The starting design is an antibody Fv modelled against a largely helical surface of barrier-to-autointegration factor, a small DNA-binding protein.

Target sequence: MTTSQKHRDFVAEPMGEKPVGSLAGIGEVLGKKLEERGFDKAYVVLGQFLVLKKDEDLFREWLKDTCGANAKQSRDCFGCLREWCDAFL

Starting design: VH: QVQLVQSGAEVKKPGASVKVSCKASGYNFDLSFINWMRQAPGQGLEWMGWIFPYFGVTTYADKFQGRVTFTLDTSISTAYMELSRLRSDDTAVYYCARLGIGDEGDLPLMGIWGQGTLVTVSS VL: DVVMTQSPLSLPVTLGQPASISCRSSQSPPNPYAERYRHWYLQKPGQSPQLLIYLLSNRASGVPDRFSGSGSGTDFTLKISRVEAEDVGVYYCMQGIDMLNTFGQGTKLEIK

The predicted pose of the binder on its target:
């Protein structure tokens, strides 16, 4: 599985107060849409991921419904959060 | 100063329950996970699970699923671990540990641990 | 279930000599980067555990540079280049997979 530099950068350290746009698959456009819905920090999206019990289908569908993520964007974001959890949780 | 202070030692009978508290100070309670571990006398560390206060979401290790419950009182920045149907092999020191998401000045992962709470289960 | 197997379980070492502790995971890392999600804790006598090494090779704050971590695949190692009296205690490896954490059995390091 090939991962982007953005993915590598995100999982290289604790996420802290990083903006939601730091997540792989979440660029400026999707980030603004997430911010409008109250998901302005990566950790808020992490919380949603955990509420959905790390279920890939549920999380990706939620992301699509919330900010219009396409299949690649939602897969990248899910994989980024999953790997971050393996590294730091 | 980031700090976790646990409740005092307890002695319980088999079949009873115990509730250990872990009071946090010096950081945003909602934005860090609280892990729970235990250590039987002369034995190694055993992970029990965590709770994320922001959403109240929990994960329990399989061994403890159905017997352990993590709860919170966010008004006093306190996490609780309750273990039910106690057996003699539940005798252990129970630890809470903060797992920060990367607050400045904090240790990563489980860098801050409570002092431990000895729970003795005997007839 | 993931099982973390440490070796040795008891490690008597002469002051000033090197020490090495190994840990083996029963489960292969799900991707090449995941082999780095391994950590080491030290519990000194009478104390709570403390983080020593995180993400395979990073030393936690205040940890001397005589401690190093490395590994690949299912195997990873903690090395102490020169053991000092303050290094006495029990060393635990730890790994997370699918948000479930597992500690190794512990290695008791003592000065002989």
């Amino acid at each position: 599985m090939t991962t982007s530099q953005k993915h590598r950068d995100f999982v290289a350290e604790p996420m802290g107060e990083k903006p939601v746009g730091s997540l792989a698959g979440i660029g400026e456009v999707l980030g603004k849409k997430l911010e409008e819905r109250g998901f302005d920090k990566a950790y808020v999206v992490l919380g949603q991921f955990l509420v959905l019990k790390k279920d890939e289908d549920l999380f990706r569908e939620w992301l699509k419904d919330t900010c219009g993520a396409n299949a690649k964007q939602s897969r990248d974001c899910f994989g980024c959060l999953r790997e971050w959890c393996d590294a730091f949780l | 100063q980031v700090q976790l202070v646990q409740s005092g030692a307890e002695v319980k009978k088999p079949g009873a329950s115990v509730k250990v508290s872990c009071k946090a100070s010096g950081y945003n309670f909602d934005l860090s996970f609280i892990n729970w571990m235990r250590q039987a006398p002369g034995q190694g560390l055993e992970w029990m699970g965590w709770i994320f206060p922001y959403f109240g979401v929990t994960t329990y290790a399989d061994k403890f699923q159905g017997r352990v419950t993590f709860t919170l009182d966010t008004s006093i920045s306190t996490a609780y671990m309750e273990l039910s149907r106690l057996r003699s092999d539940d005798t252990a020191v129970y630890y809470c540990a903060r797992l920060g998401i990367g607050d400045e000045g904090d240790l990563p992962l489980m860098g801050i641990w409570g002092q431990g709470t000895l729970v003795t289960v005997s007839s | 279930d993931v099982v973390m197997t440490q070796s040795p379980l008891s490690l008597p070492v002469t002051l000033g000599q090197p020490a090495s502790i190994s840990c083996r995971s029963s489960q292969s890392p799900p991707n090449p980067y995941a082999e780095r999600y391994r950590h080491w804790y030290l519990q000194k006598p009478g104390q709570s555990p403390q983080l020593l090494i995180y993400l395979l090779s990073n030393r936690a704050s205040g940890v001397p540079d005589r401690f190093s971590g490395s590994g690949s695949g299912t195997d990873f190692t903690l090395k102490i280049s020169r053991v000092e009296a303050e290094d006495v205690g029990v060393y635990y490896c730890m790994q997370g997979i699918d948000m479930l954490n597992t500690f190794g059995q512990g290695t008791k390091l003592e000065i002989k």

Residues are numbered sequentially along each chain, not by an antibody scheme. All structures and binding effects here are computed predictions, not laboratory measurements.

The heavy chain's CDR-H1 and CDR-H2 loops cover the target helix carrying Y43, G47 and L50, while CDR-H3 reaches target G16, W84 and F88. The light chain lies mainly along target E83 to L89, and also meets target R8, L50 and K54.

## Heavy E104P

Problem: Heavy E104, in CDR-H3, has no steady contact with the target. Does E104P bring about stronger predicted binding than that of the starting design?

Solution: Yes, stronger binding is predicted, and this mutant becomes the best design so far. The proline only grazes target E13, so the gain may come from removing a negative charge near the acidic target residues E13 and E17.

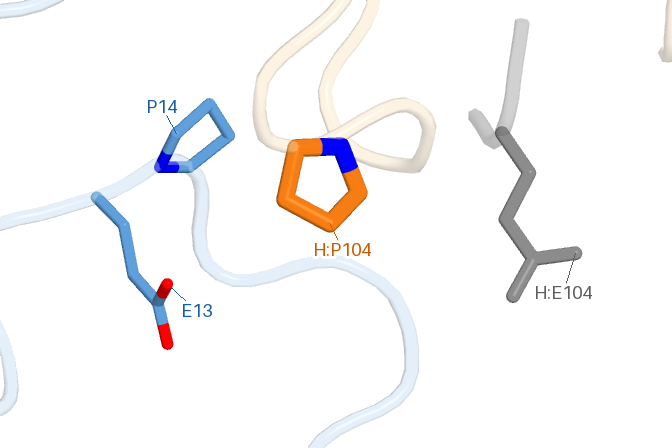
Heavy E104P near target E13 and P14, with the old binder laid onto the new pose, the old side chain gray, the new one orange and target residues blue. The close-ups each come from a single predicted structure, whose polar contacts are dashed; the description keeps to bonds found in a majority of the models.

## Light N101Y

Problem: Light N101, in CDR-L3, hydrogen-bonds to the backbone of target L89. Would the N101Y mutant be a stronger or a weaker candidate for binding?

Solution: Far weaker, the prediction suggests, so asparagine stays. No reliable bound arrangement emerges. Tyrosine probably cannot reproduce the hydrogen bond and may be too large for the space.

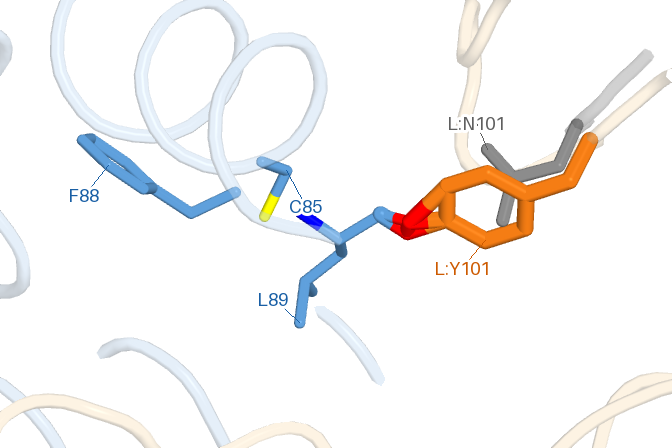
Light N101Y beside target C85, F88 and L89.

## Heavy F55V + I101P

Problem: Heavy F55, in CDR-H2, rests against target V44, G47 and V51. Heavy I101, in CDR-H3, touches target Y43 and W84 and forms a backbone-to-backbone hydrogen bond with target G16. Hypothetically, would F55V + I101P make binding worse or better?

Solution: Much worse in the prediction, with no dependable pose, and neither replacement is kept. Proline lacks a backbone NH and could disrupt the bond to target G16, but its effect cannot be separated from the valine's.

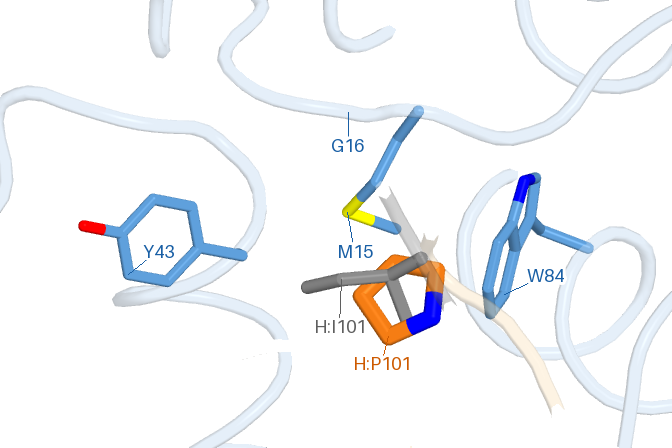
Heavy I101P with target M15, G16, Y43 and W84.

## Heavy F52L

Problem: Heavy F52, in CDR-H2, leans on target L50. Does F52L give stronger binding than the best design so far?

Solution: No, predicted binding weakens sharply, and phenylalanine stays. The mutant cannot be placed on the target with confidence. Since leucine is also hydrophobic, the ring's size or flat shape probably matters.

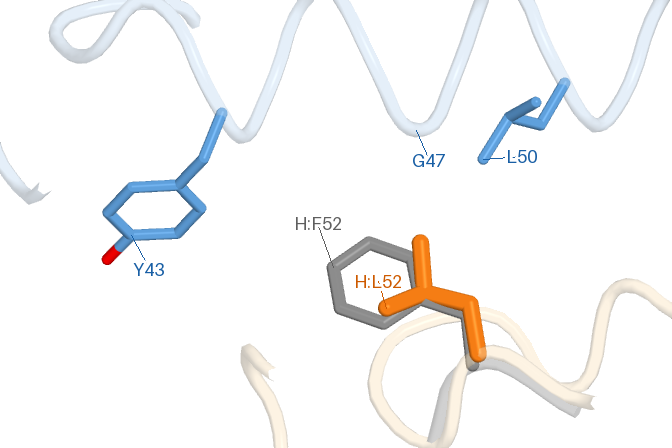
Heavy F52L laid onto the earlier design's pose, near target Y43, G47 and L50.

## Heavy F33V

Problem: Heavy F33, in CDR-H1, nestles among target L46, L50 and L89. Would F33V make a stronger or a weaker candidate?

Solution: A far weaker one, as modelled, and it is dropped. Valine reaches only target L89, apparently too short to span the leucine cluster. Heavy F52 picks up target L46, but heavy F55 loses target V51 and heavy L99 loses target F88.

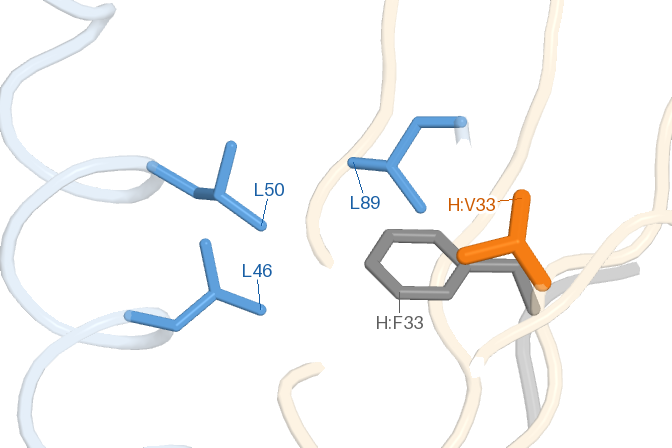
Heavy F33V facing target L46, L50 and L89.

## Heavy F55N

Problem: The ring of heavy F55 lies across target V44, G47 and V51. Would F55N make this antibody worse or better at binding?

Solution: Better, by prediction, and the replacement is carried forward. Asparagine hydrogen-bonds to the backbone of target G47. Glycine leaves the helix backbone accessible, which may suit a small polar partner better than a bulky ring.

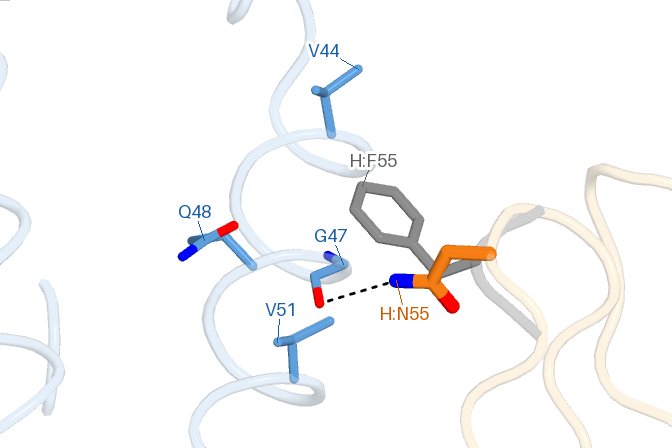
Heavy F55N with target V44, G47, Q48 and V51.

## Heavy L109F

Problem: Heavy L109, in CDR-H3, sits against target F88. Does L109F strengthen binding over the best design so far?

Solution: No, computed binding weakens, and this mutant is set aside. The new ring still meets target F88, so the contacts do not explain the decline.

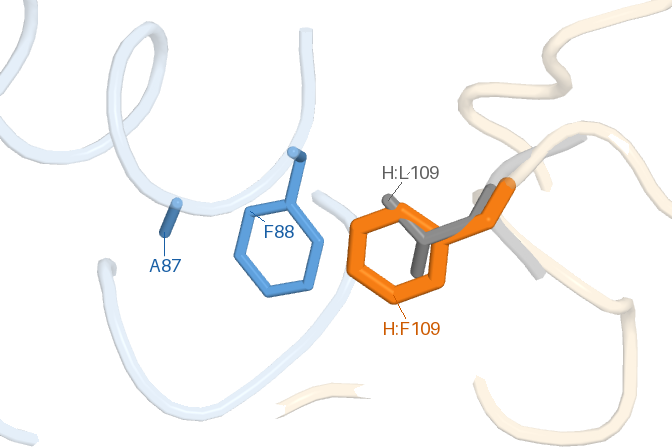
Heavy L109F beside target A87 and F88.

## Heavy L31Y + V57I

Problem: Heavy L31, in CDR-H1, touches target E17 and Y43, while heavy V57, in CDR-H2, touches target L50 and V51. Would L31Y + V57I be a stronger or a weaker candidate?

Solution: Much weaker, it seems from the prediction, and neither replacement is kept. Isoleucine retains the valine's partners, while tyrosine keeps target Y43 but loses target E17. Either larger side chain could be crowding the interface.

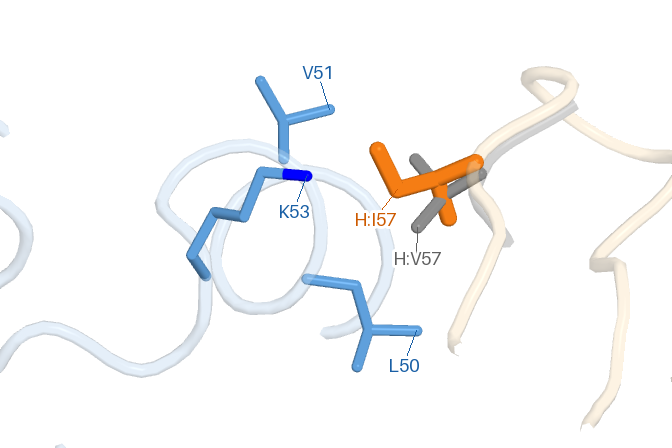
Heavy V57I near target L50, V51 and K53.

## Heavy Y54M

Problem: Heavy Y54, in CDR-H2, lies against target Y43 and V44. Hypothetically, would Y54M make binding worse or better?

Solution: Neither, as computed, so tyrosine stays. Methionine keeps contact with target Y43 but not V44, which suggests that an aromatic ring is optional here.

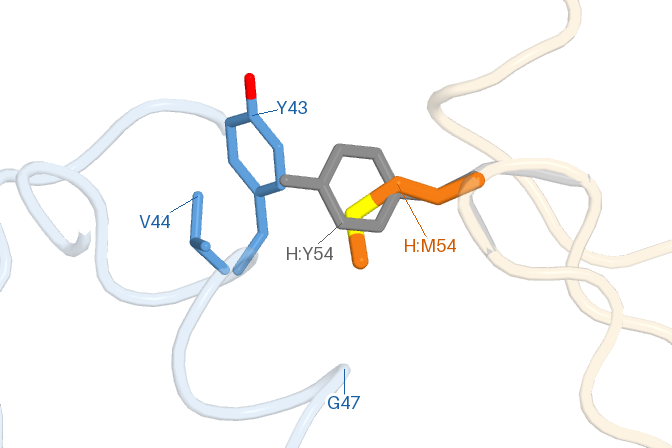
Heavy Y54M with target Y43, V44 and G47.

## Heavy L31Q

Problem: Heavy L31 offers a nonpolar surface to target E17 and Y43. Does L31Q bring about stronger binding than that of the best design so far?

Solution: No, binding is predicted to weaken, and leucine stays. Glutamine hydrogen-bonds to both residues and still rests on target Y43. Those bonds may not repay the cost of stripping water from its amide.

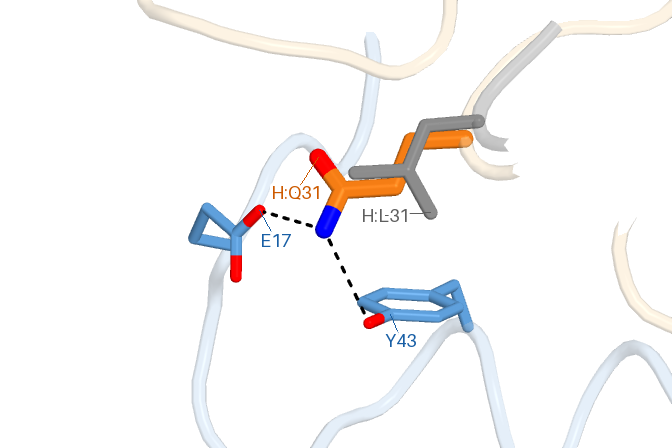
Heavy L31Q beside target E17 and Y43.

## Heavy L109F + light Y37N

Problem: Heavy L109 touches target F88. Light Y37, in CDR-L1, hydrogen-bonds to target E83 and lies over target E83, D86 and A87. Would heavy L109F + light Y37N be a stronger or a weaker candidate?

Solution: Stronger, the prediction suggests, and both replacements are carried forward. Heavy F109 stays on target F88, while light N37 bonds to the backbone of target D86 and touches target A87. Nearby, light N31 gains a hydrogen bond to target D86, and light Y33 settles against target V11 and E83. Heavy W50, L99 and I101 lose touch with target L50, F88 and Y43, respectively.

Because heavy L109F alone fares worse, light Y37N likely drives the gain, perhaps by letting CDR-L1 sit closer. Whether it needs heavy F109 is untested.

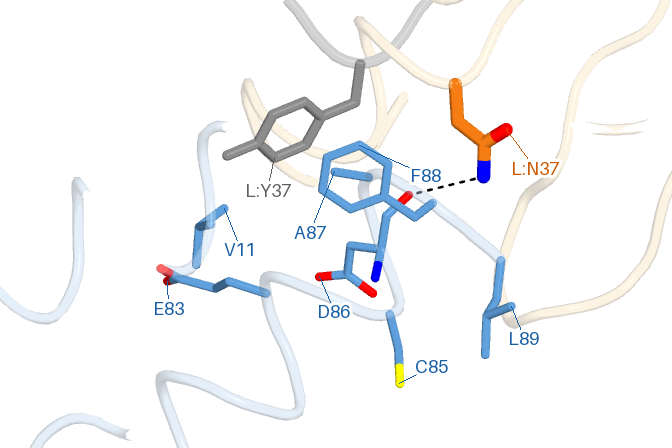
Light Y37N among target V11, E83, D86 and A87.

## Heavy D30I

Problem: Heavy D30, in CDR-H1, makes no lasting contact with the target. Would D30I leave the antibody worse or better at binding?

Solution: Neither better nor worse in the prediction, so aspartate stays. Isoleucine just brushes target Y43, and the position is probably too peripheral to matter much.

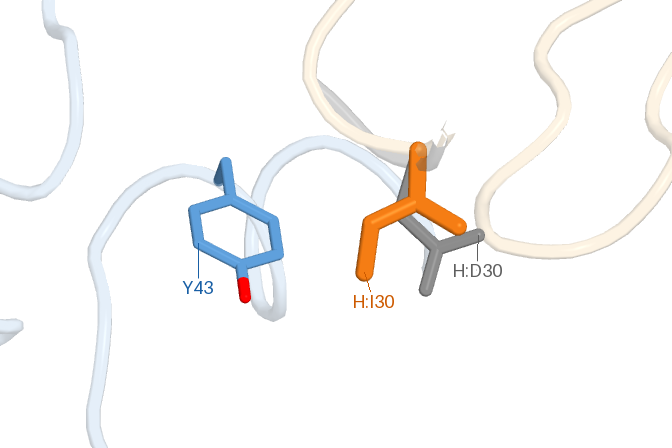
Heavy D30I near target Y43.

## Heavy P104N

Problem: In the best design so far, heavy P104 rests on target E13 and P14. Does P104N bring about stronger binding?

Solution: No; predicted binding is about the same, and proline stays. Asparagine has no steady target contact, yet does as well. This suggests that the earlier gain here owes more to losing glutamate's charge than to proline's contacts or rigidity.

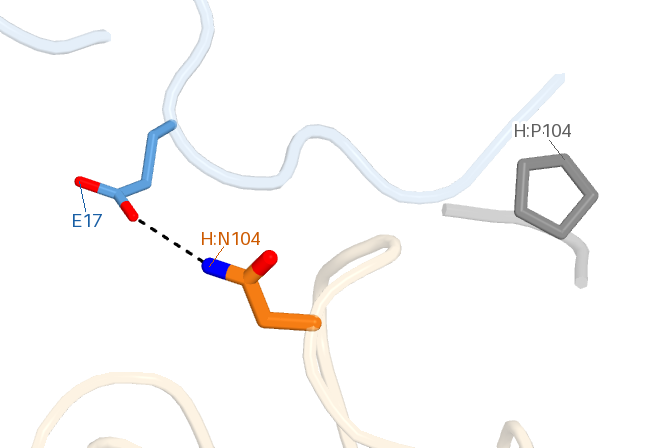
Heavy P104N near target E17, with the old binder laid onto the new pose.

## Heavy F52R + light L55V

Problem: Heavy F52 now covers target G47 and L50, and light L55, in CDR-L2, touches target F88. Would heavy F52R + light L55V be a stronger or a weaker candidate?

Solution: Far weaker, as modelled, with no trustworthy pose, and both replacements are dropped. Arginine would put a charge against a nonpolar patch, and valine may fall short of target F88. The heavy F52L result makes the lost ring a suspect, but either replacement could be responsible.

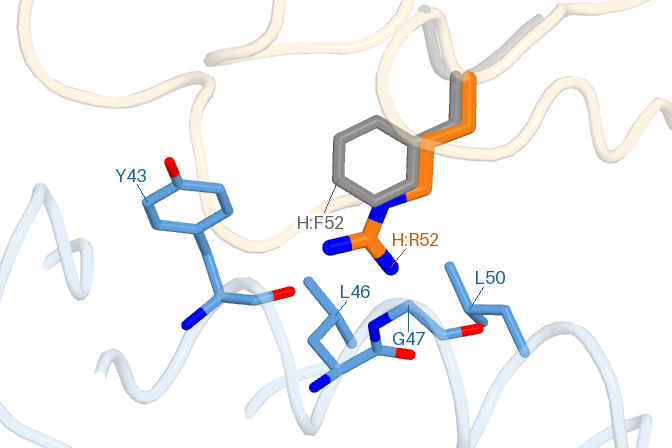
Heavy F52R laid onto the earlier design's pose, near target Y43, L46, G47 and L50.

## Heavy I101L

Problem: Heavy I101 pairs its backbone with that of target G16 and touches target W84. Hypothetically, would I101L make binding worse or better?

Solution: Neither, by prediction, so isoleucine stays. Leucine preserves both interactions, probably because it offers the same backbone groups and similar hydrophobic bulk.

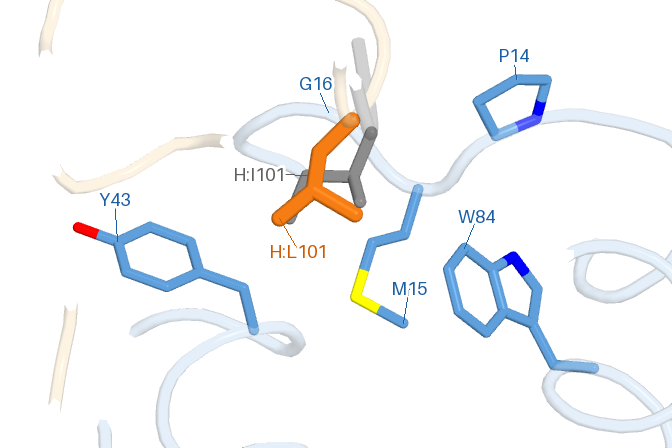
Heavy I101L with target P14, M15, G16, Y43 and W84.

## Which design ranks highest?

The best design carries heavy F55N + heavy E104P + heavy L109F + light Y37N. Its predicted binding is far better than the starting design's, and its interface is modelled with confidence.

Final design: VH: QVQLVQSGAEVKKPGASVKVSCKASGYNFDLSFINWMRQAPGQGLEWMGWIFPYNGVTTYADKFQGRVTFTLDTSISTAYMELSRLRSDDTAVYYCARLGIGDPGDLPFMGIWGQGTLVTVSS VL: DVVMTQSPLSLPVTLGQPASISCRSSQSPPNPYAERNRHWYLQKPGQSPQLLIYLLSNRASGVPDRFSGSGSGTDFTLKISRVEAEDVGVYYCMQGIDMLNTFGQGTKLEIK

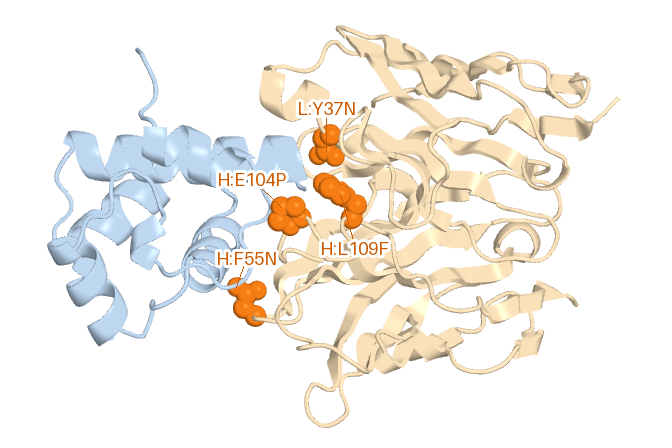
The whole final complex, with the target pale blue, the binder pale orange and the side chains that differ from the start as orange spheres.

## What does this target want from a binder?

The predictions favor a hydrophobic core, with the rings of heavy F33 and F52 on the patch formed by target L46, G47, L50 and L89. Around it, they favor leucine at heavy 31 against target Y43, and either isoleucine or leucine at heavy 101, its backbone bonded to target G16. Heavy F109 and light L55 cover target F88, though the phenylalanine shows no benefit on its own.

Where the target's backbone is accessible, they favor small polar side chains: heavy N55 at target G47, light N37 at target D86 and light N101 at target L89. Heavy 104, near the acidic target loop, does better uncharged, while heavy 30 and 54 tolerate the replacements tried.

The predictions argue against shrinking the core rings, placing a bulky residue at light 101, or trading the nonpolar contact at heavy 31 for hydrogen bonds. Proline at heavy 101 and arginine at heavy 52 also look risky, though each appears only alongside another replacement.